# Mutating a nanobody against an Enterococcus antitoxin epsilon/PezA domain

The starting design is a nanobody (VHH) modelled against a largely helical surface of an antitoxin epsilon/PezA domain-containing protein from Enterococcus. Every structure and binding outcome here comes from prediction rather than measurement.

The target, possibly one domain of the full protein: MDYKIDYELTAKIEIINEFSYGIYNRLLNYILNNGIDKNGSNLYSAILSTLRRMLSIDLFSYNRGELDKMLIYWKNMNQYINEITDKVKTQPV

The starting nanobody, numbered sequentially rather than by an antibody scheme: EVQLVESGGGLVQPGRSLTLSCAASGFTSSISVTGWYRQAPGKQRELVAAILFGLTHYIDSVRGRFTISRDNAKNSIYLQMNSLRPEDTALYYCARLGKSRGSDPEKLYWGQGTQVTVSS

Backbone model:
Amino acid sequence: MDYKIDYELTAKIEIINEFSYGIYNRLLNYILNNGIDKNGSNLYSAILSTLRRMLSIDLFSYNRGELDKMLIYWKNMNQYINEITDKVKTQPV
Amino acid sequence: EVQLVESGGGLVQPGRSLTLSCAASGFTSSISVTGWYRQAPGKQRELVAAILFGLTHYIDSVRGRFTISRDNAKNSIYLQMNSLRPEDTALYYCARLGKSRGSDPEKLYWGQGTQVTVSS
């Protein structure tokens, strides 16, 4: 009956994707650039594998309440990862 | 100096629960991955669960039974272990990637372990 595109829902999904893919790439680059030993790499790889699985989820299958919760989590994660990447950029001399 | 101190291990019957705690001290301000590993006699140490902020990872054999959590105010992580099985018997280690000084490279630090024994 109603074929209208829900622009608010679509915009929310786009924001979630921007955060999640961006976080994955930054965390991967953090691991690659910091010379972490094998055991440390294993610990980070476990987190990356979970993140990669979350990137494969069909966000259009979720309702608004679920997407709102996901947006909050990704916003908080984005802030956290930015702090890590900022520390890497400010190399001690 | 950096320290990780585990506690909460013990001897329990199958189907029971335990909570492991890991208190961290001496780390500089950084954001790092923390996790629990376990080593059964004669086996290699294996990752059980990991946490970075709100993102968690579990191995398949514990998913749905174990829950990792972090309390930043107490600088501690926890492992809630429910529905324990004999195969969960192991020495459990807390591990954290971090630094003691801001100029140091990231390093993985280990606790000394706490024994969990699940036996009837």
């Amino acid at each position: 009956m109603d074929y209208k595109i829900d622009y608010e829902l679509t915009a929310k999904i786009e924001i979630i994707n921007e955060f999640s893919y961006g976080i994955y790439n930054r965390l991967l680059n953090y691991i690659l650039n910091n010379g972490i030993d094998k055991n440390g790499s294993n610990l980070y790889s476990a987190i990356l594998s979970t993140l990669r699985r979350m990137l494969s989820i069909d966000l259009f299958s979720y309702n608004r309440g679920e997407l709102d919760k996901m947006l909050i989590y990704w916003k908080n994660m984005n802030q956290y990862i930015n702090e890590i990447t900022d520390k890497v950029k400010t190399q001690p001399v | 100096e950096v320290q990780l101190v585990e506690s909460g291990g013990g001897l329990v019957q199958p189907g029971r629960s335990l909570t492991l705690s890991c208190a961290a001290s001496g780390f500089t301000s950084s954001i790092s991955v923390t996790g629990w590993y376990r080593q059964a006699p004669g086996k290699q140490r294996e990752l059980v669960a990991a946490i970075l902020f709100g993102l968690t990872h579990y191995i398949d054999s514990v998913r749905g039974r174990f829950t990792i959590s972090r309390d930043n105010a107490k600088n501690s992580i926890y492992l809630q272990m429910n529905s324990l099985r004999p195969e969960d018997t192991a020495l459990y280690y807390c591990a954290r990637l971090g630094k003691s000084r801001g100029s140091d490279p990231e390093k993985l630090y280990w606790g000394q372990g706490t024994q969990v024994t699940v036996s009837s």

The binder's CDR2 meets a mostly hydrophobic patch: L52 lies against target L27 and I47, F53 against target N76, M77 and Y80, and L55 against target I47, L51 and M54. Binder T56 and H57 add hydrogen bonds around target T50. In CDR1, I31 rests on target I84, and V33 on target L43 and Y44. CDR3 reaches target Y30, N39, G40 and Y44, and framework Y37 and W110 also make contact.

Each round mutates the baseline, the best design so far. Residues belong to the binder unless labelled as the target's.

Round 1. With S30W and G54V, the modelled interaction gets weaker. S30 has no steady partner, whereas the tryptophan lies against target I84 and K87. G54 only grazes target M77, whereas the valine meets target Y73. The added packing does not explain the decline, and the starting design remains the baseline.

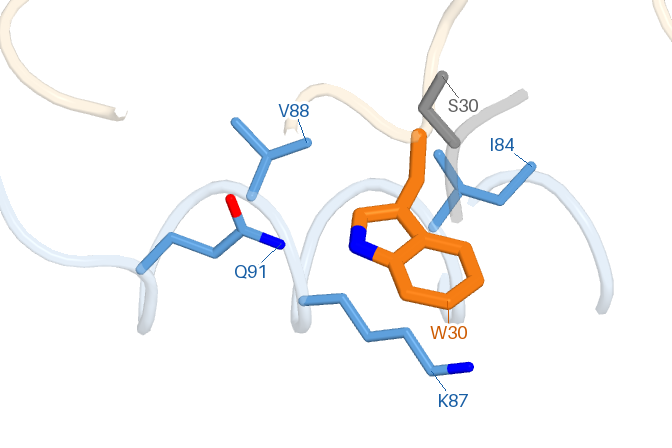
S30W beside target I84 and K87, with the old side chain in gray, the new one in orange and target residues in blue. Dashes in these pictures mark polar contacts in a single prediction; some don't hold up in repeat predictions, and the text doesn't count them.

Round 2. The T34L and L55S variant is expected to be a much weaker binder. T34 only brushes target L43, but L55 sits among target I47, L51 and M54. The variant cannot be placed reliably, plausibly because a small, polar serine cannot fill that hydrophobic site, although T34L may contribute.

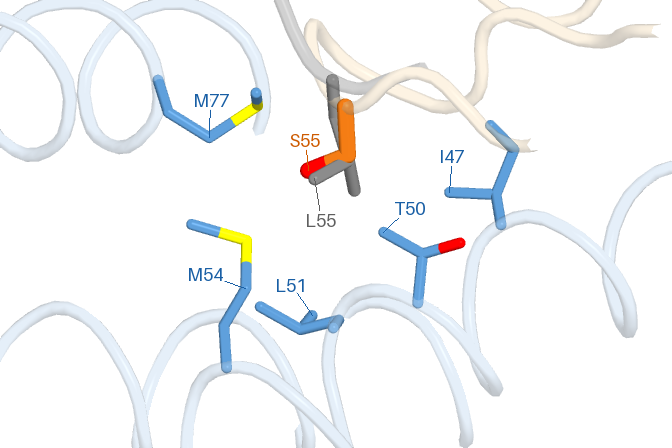
L55S laid onto the baseline pose, near target I47, L51 and M54.

Round 3. G35Y and L52R make the modelled interaction much weaker, and no dependable pose emerges. Arginine would bring a charge to where L52 meets target L27 and I47, while tyrosine adds a ring where G35 lies just within reach of target L43. Either buried charge or crowding could be responsible.

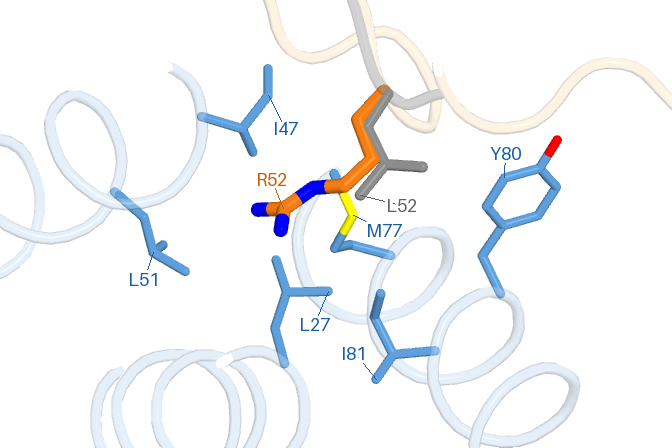
L52R laid onto the baseline pose, near target L27, I47 and I81.

Round 4. T56S and E106M leave the modelled interaction about the same, and neither is kept. Position 56 loses its backbone hydrogen bond to target T50. Position 106 trades hydrogen bonding and packing with target Y30 for a bond between its backbone and that of target D37, and binder Y37 loses its packing with target L43. These contacts appear to tolerate some exchange.

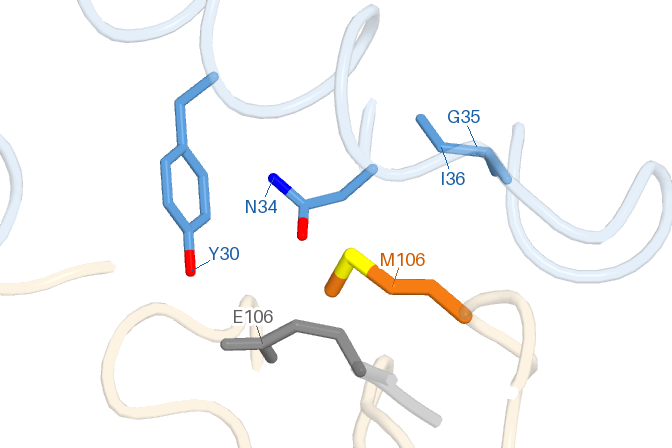
E106M with target Y30, N34, G35 and I36.

Round 5. L55K with L97I is expected to give a much weaker binder. The original leucines contact the target's I47, L51 and M54 patch and its Y44, respectively, and their replacements cannot be located with confidence. A charged lysine in that patch is the likelier cause, consistent with round 2, though it is not tested alone.

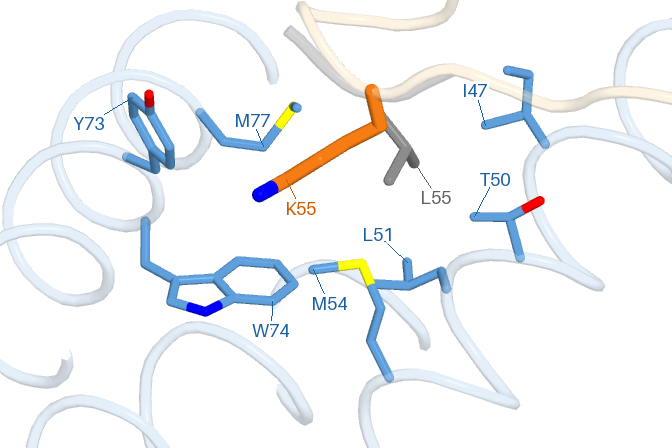
L55K laid onto the baseline pose, near target I47, L51, M54 and M77.

Round 6. After I31F and A50E, the modelled interaction gets much weaker, leaving the pose uncertain. In the baseline, I31 touches target I84 and A50 touches target I47. A phenyl ring may be too bulky for the first site, and glutamate would bring both length and charge to the second.

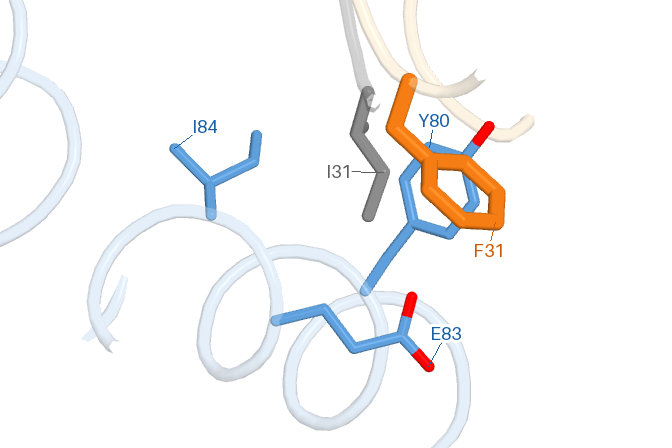
I31F laid onto the baseline pose, near target Y80, E83 and I84.

Round 7. The design carrying F53Y and A95K is expected to be a much weaker binder. F53 lies against target N76, M77 and Y80, while A95 just reaches target L43. With no trustworthy pose for the variant, the cost of the added hydroxyl cannot be separated from that of a long, charged lysine replacing alanine.

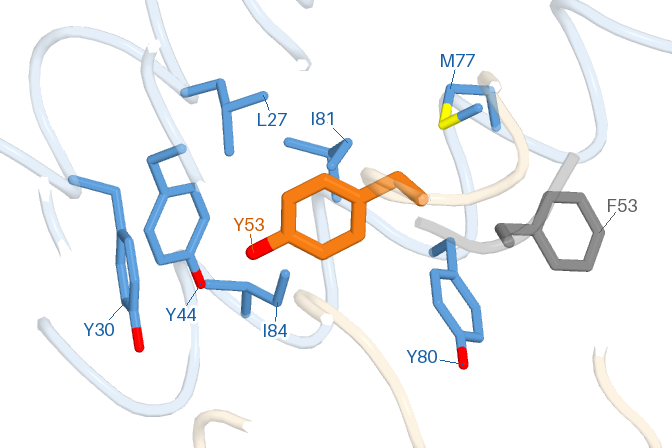
F53Y laid onto the baseline pose, near target M77, Y80 and I81.

Round 8. With S30R and P105R, the modelled interaction gets stronger, and both enter the baseline. Where serine had no steady contact, R30 forms a salt bridge with target E83. Position 105 has no steady partner before or after. Elsewhere, E106 gains packing with target Y44, and H57 loses its hydrogen bond to target T50. The charge pair is an attractive explanation, but the two arginines arrive together.

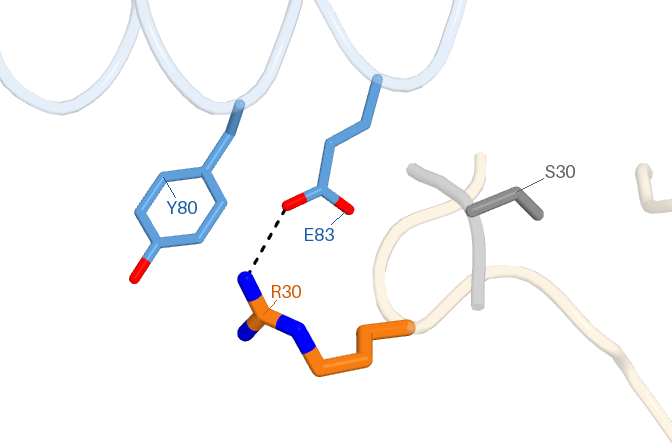
S30R near target Y80 and E83, with the earlier binder laid onto the variant's pose.

Round 9. F53V and G54E are expected to make a stronger binder, and both are carried forward. Valine keeps the phenylalanine's contacts with target M77 and Y80 but gives up target N76. Glutamate packs against target Y73, which glycine only skimmed. L52 gains target I81, while A50 loses target I47. A smaller residue beside a longer one may let CDR2 settle more closely against the helices.

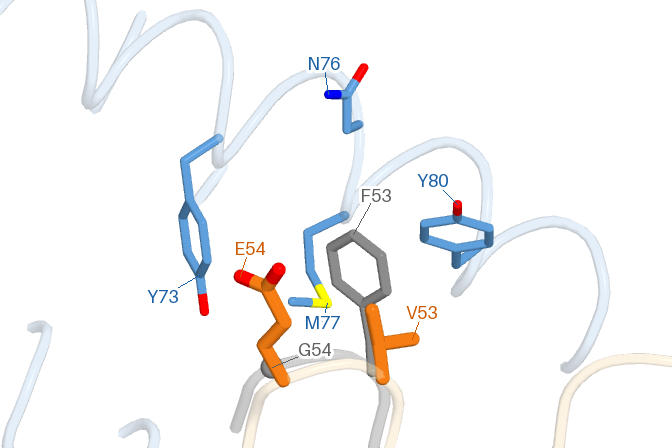
F53V and G54E with target Y73, N76, M77 and Y80.

Round 10. Under D104S and R105V, the modelled interaction is essentially unchanged, so the baseline stands. D104 grazes target N34, and serine finds no regular partner. R105, which in the current baseline hydrogen bonds to the backbone of target G35, gives way to a valine that packs against the same residue. This edge seems permissive.

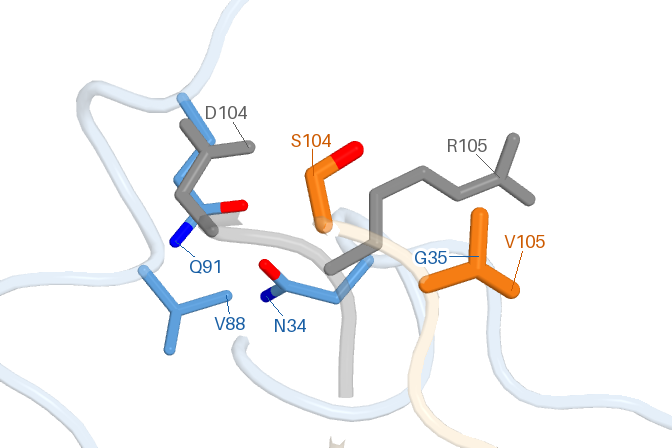
R105V and D104S with target N34, G35, V88 and Q91.

Round 11. G35K and E106F make the modelled interaction much weaker, with no reliable placement of the binder. Phenylalanine cannot reproduce the hydrogen bonds from E106 to target Y30 and Y44. However, methionine was tolerated there in round 4, so suspicion leans toward the lysine, which adds bulk and charge near target L43.

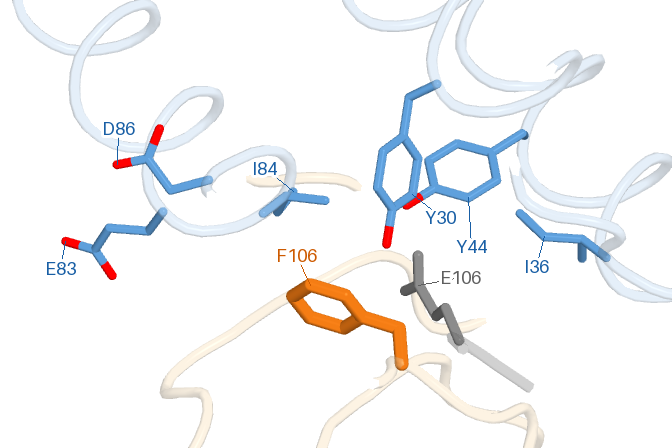
E106F laid onto the baseline pose, near target Y30, I36 and Y44.

Round 12. The E54D and L97T variant is expected to be a weaker binder. Aspartate keeps the packing with target Y73 and adds a backbone hydrogen bond to it. Threonine retains target Y44 but loses the leucine's contacts with target G40 and L43. H57 regains its bond to target T50, while L52 loses target I84. The lost nonpolar contact may outweigh the new hydrogen bonds.

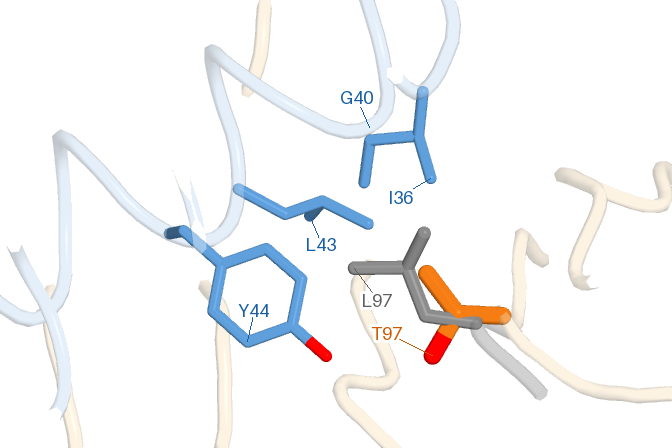
L97T with target I36, G40, L43 and Y44.

Round 13. With L52V and L97Q, the modelled interaction gets much weaker, and the variant's contacts are unresolved. L52 spans target I47, I81 and I84, and L97 covers target G40, L43 and Y44. Valine may be too short for the first site, and glutamine too polar for the second.

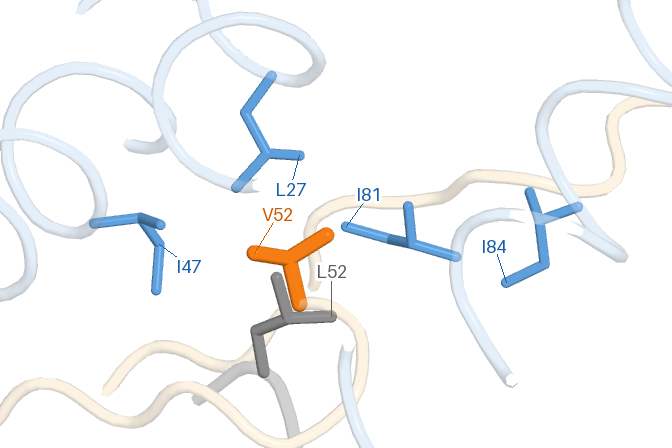
L52V with target L27, I47, I81 and I84.

Round 14. V33L together with E54P is expected to produce a much weaker binder. Leucine adds target I47 to the valine's contacts with target L43 and Y44, and proline adds target M77 while keeping target Y73. However, V53 loses target M77 and L97 loses target G40. The larger leucine or the rigid proline may gain contact by displacing other parts of the interface.

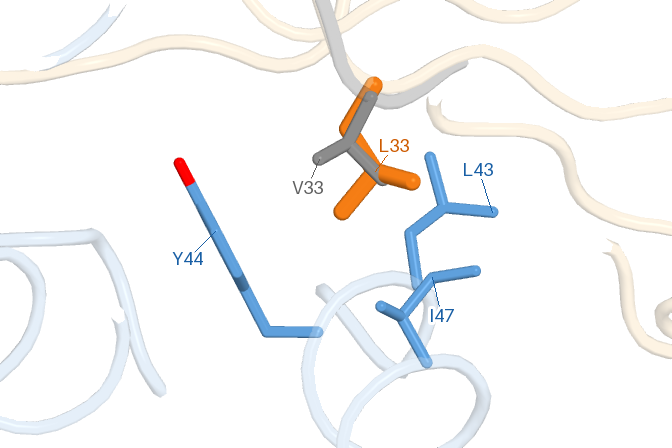
V33L with target L43, Y44 and I47.

Round 15. L52Y and V53L leave the modelled interaction much weaker and the pose in doubt. Both enlarge side chains that are already in contact, L52 with target I47, I81 and I84, and V53 with target M77 and Y80. Since position 53 previously held phenylalanine, crowding by the tyrosine seems the likelier problem.

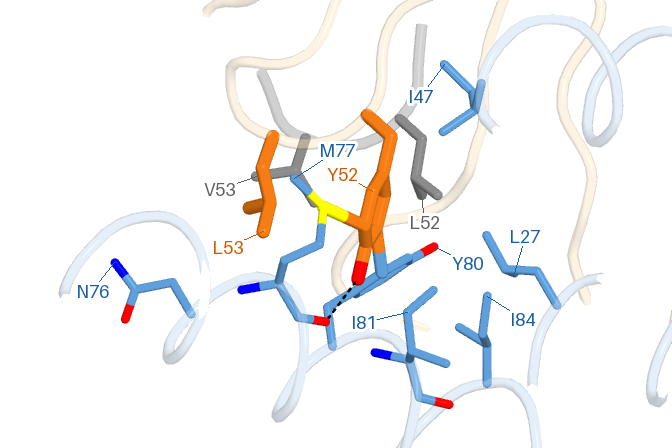
L52Y and V53L with target I47, M77, Y80, I81 and I84.

Round 16. The T34M and L97V design is expected to be a stronger binder and becomes the baseline. Methionine, like threonine, only brushes target L43. Valine keeps target G40 and Y44 but releases target L43. Around target Y44, S32 gains a hydrogen bond and L52 gains packing, while E106 loses its hydrogen bond. A50 also regains target I47. A compact, nonpolar residue at 97 may permit this rearrangement, which the similarly sized but polar threonine did not show, though M34 could act indirectly.

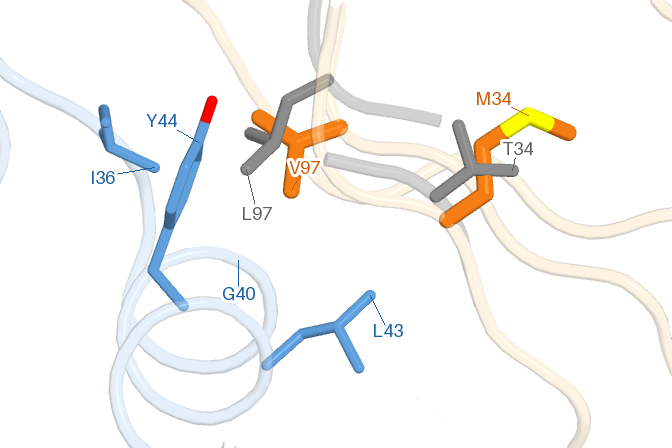
L97V and T34M with target G40, L43 and Y44.

Round 17. After G35W and E54F, the modelled interaction gets much weaker, and no convincing pose is found. E54 now lies against target Y73 and M77, where a rigid ring may fit poorly. G35 makes only glancing contact with target L43, but as in rounds 3 and 11, there may be no room for a large replacement.

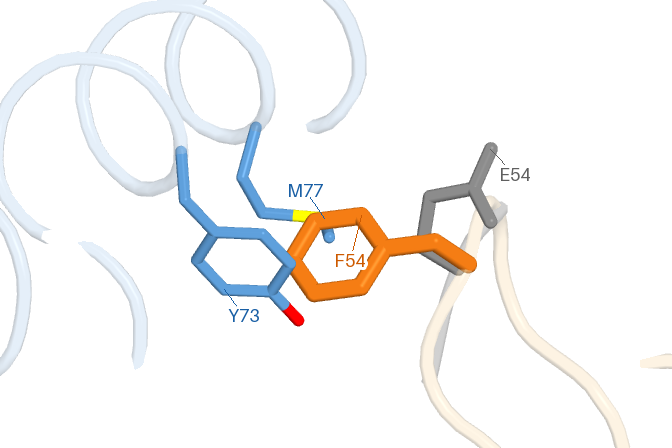
E54F laid onto the baseline pose, near target Y73 and M77.

Round 18. S32Y and L52F are expected to yield a much weaker binder. Tyrosine loses the serine's hydrogen bond to target Y44 and hardly touches it. Phenylalanine keeps target L27, I47 and I81 but loses target Y44 and I84. The salt bridge from R30 to target E83 and the contact of R105 with target D37 also disappear. L108 gains target G40, and R63 no longer sits near the like-charged target R53, but these changes apparently do not compensate. One or both rings may shift the binder's seating.

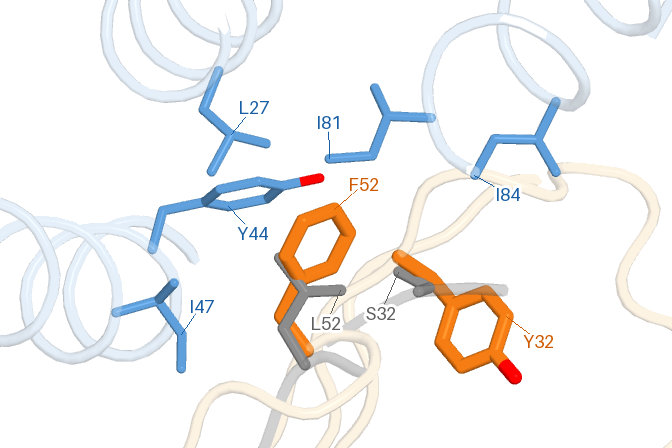
L52F and S32Y with target L27, Y44, I47, I81 and I84.

The best design is the baseline from round 16, carrying S30R, T34M, F53V, G54E, L97V and P105R. It is expected to be a much stronger binder than the starting design, and its interface is predicted with confidence.

Its sequence: EVQLVESGGGLVQPGRSLTLSCAASGFTSRISVMGWYRQAPGKQRELVAAILVELTHYIDSVRGRFTISRDNAKNSIYLQMNSLRPEDTALYYCARVGKSRGSDREKLYWGQGTQVTVSS

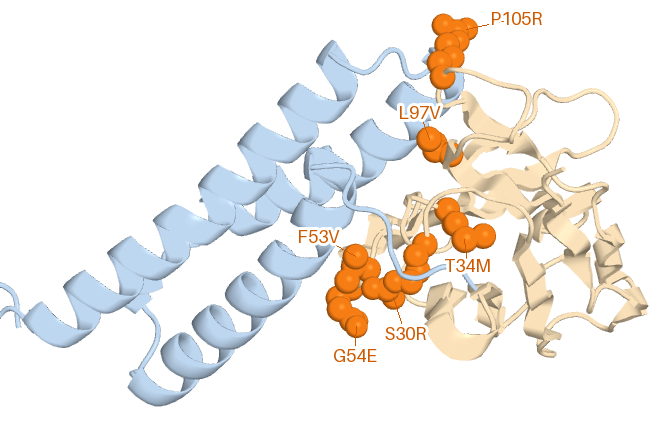
The final complex, with the target in pale blue, the binder in pale orange and side chains that differ from the start as orange spheres.

The predictions favor a hydrophobic center of closely fitted aliphatic side chains, although paired mutations make each positional preference an inference. Leucine suits position 52, against target L27, Y44, I47, I81 and I84, and position 55, against target I47, L51, M54 and M77. Compact nonpolar residues surround them: V33 and V97 at target Y44, A50 at target I47, V53 at target M77 and Y80, and I31 at target I84.

Around that center, the favored design pairs R30 with target E83 and lays the long E54 side chain against target Y73 and M77. Hydrogen bonds run from S32 to target Y44, from the T56 backbone to target T50, and from H57 to target A46 and S49. Positions 104 to 106 appear more tolerant of change.

The predictions argue against shortening either central leucine, placing a ring at 52, introducing charge at 50, 52, 55 or 95, or replacing G35 with anything large. They favor side chains that fit this surface while preserving their neighbors' contacts.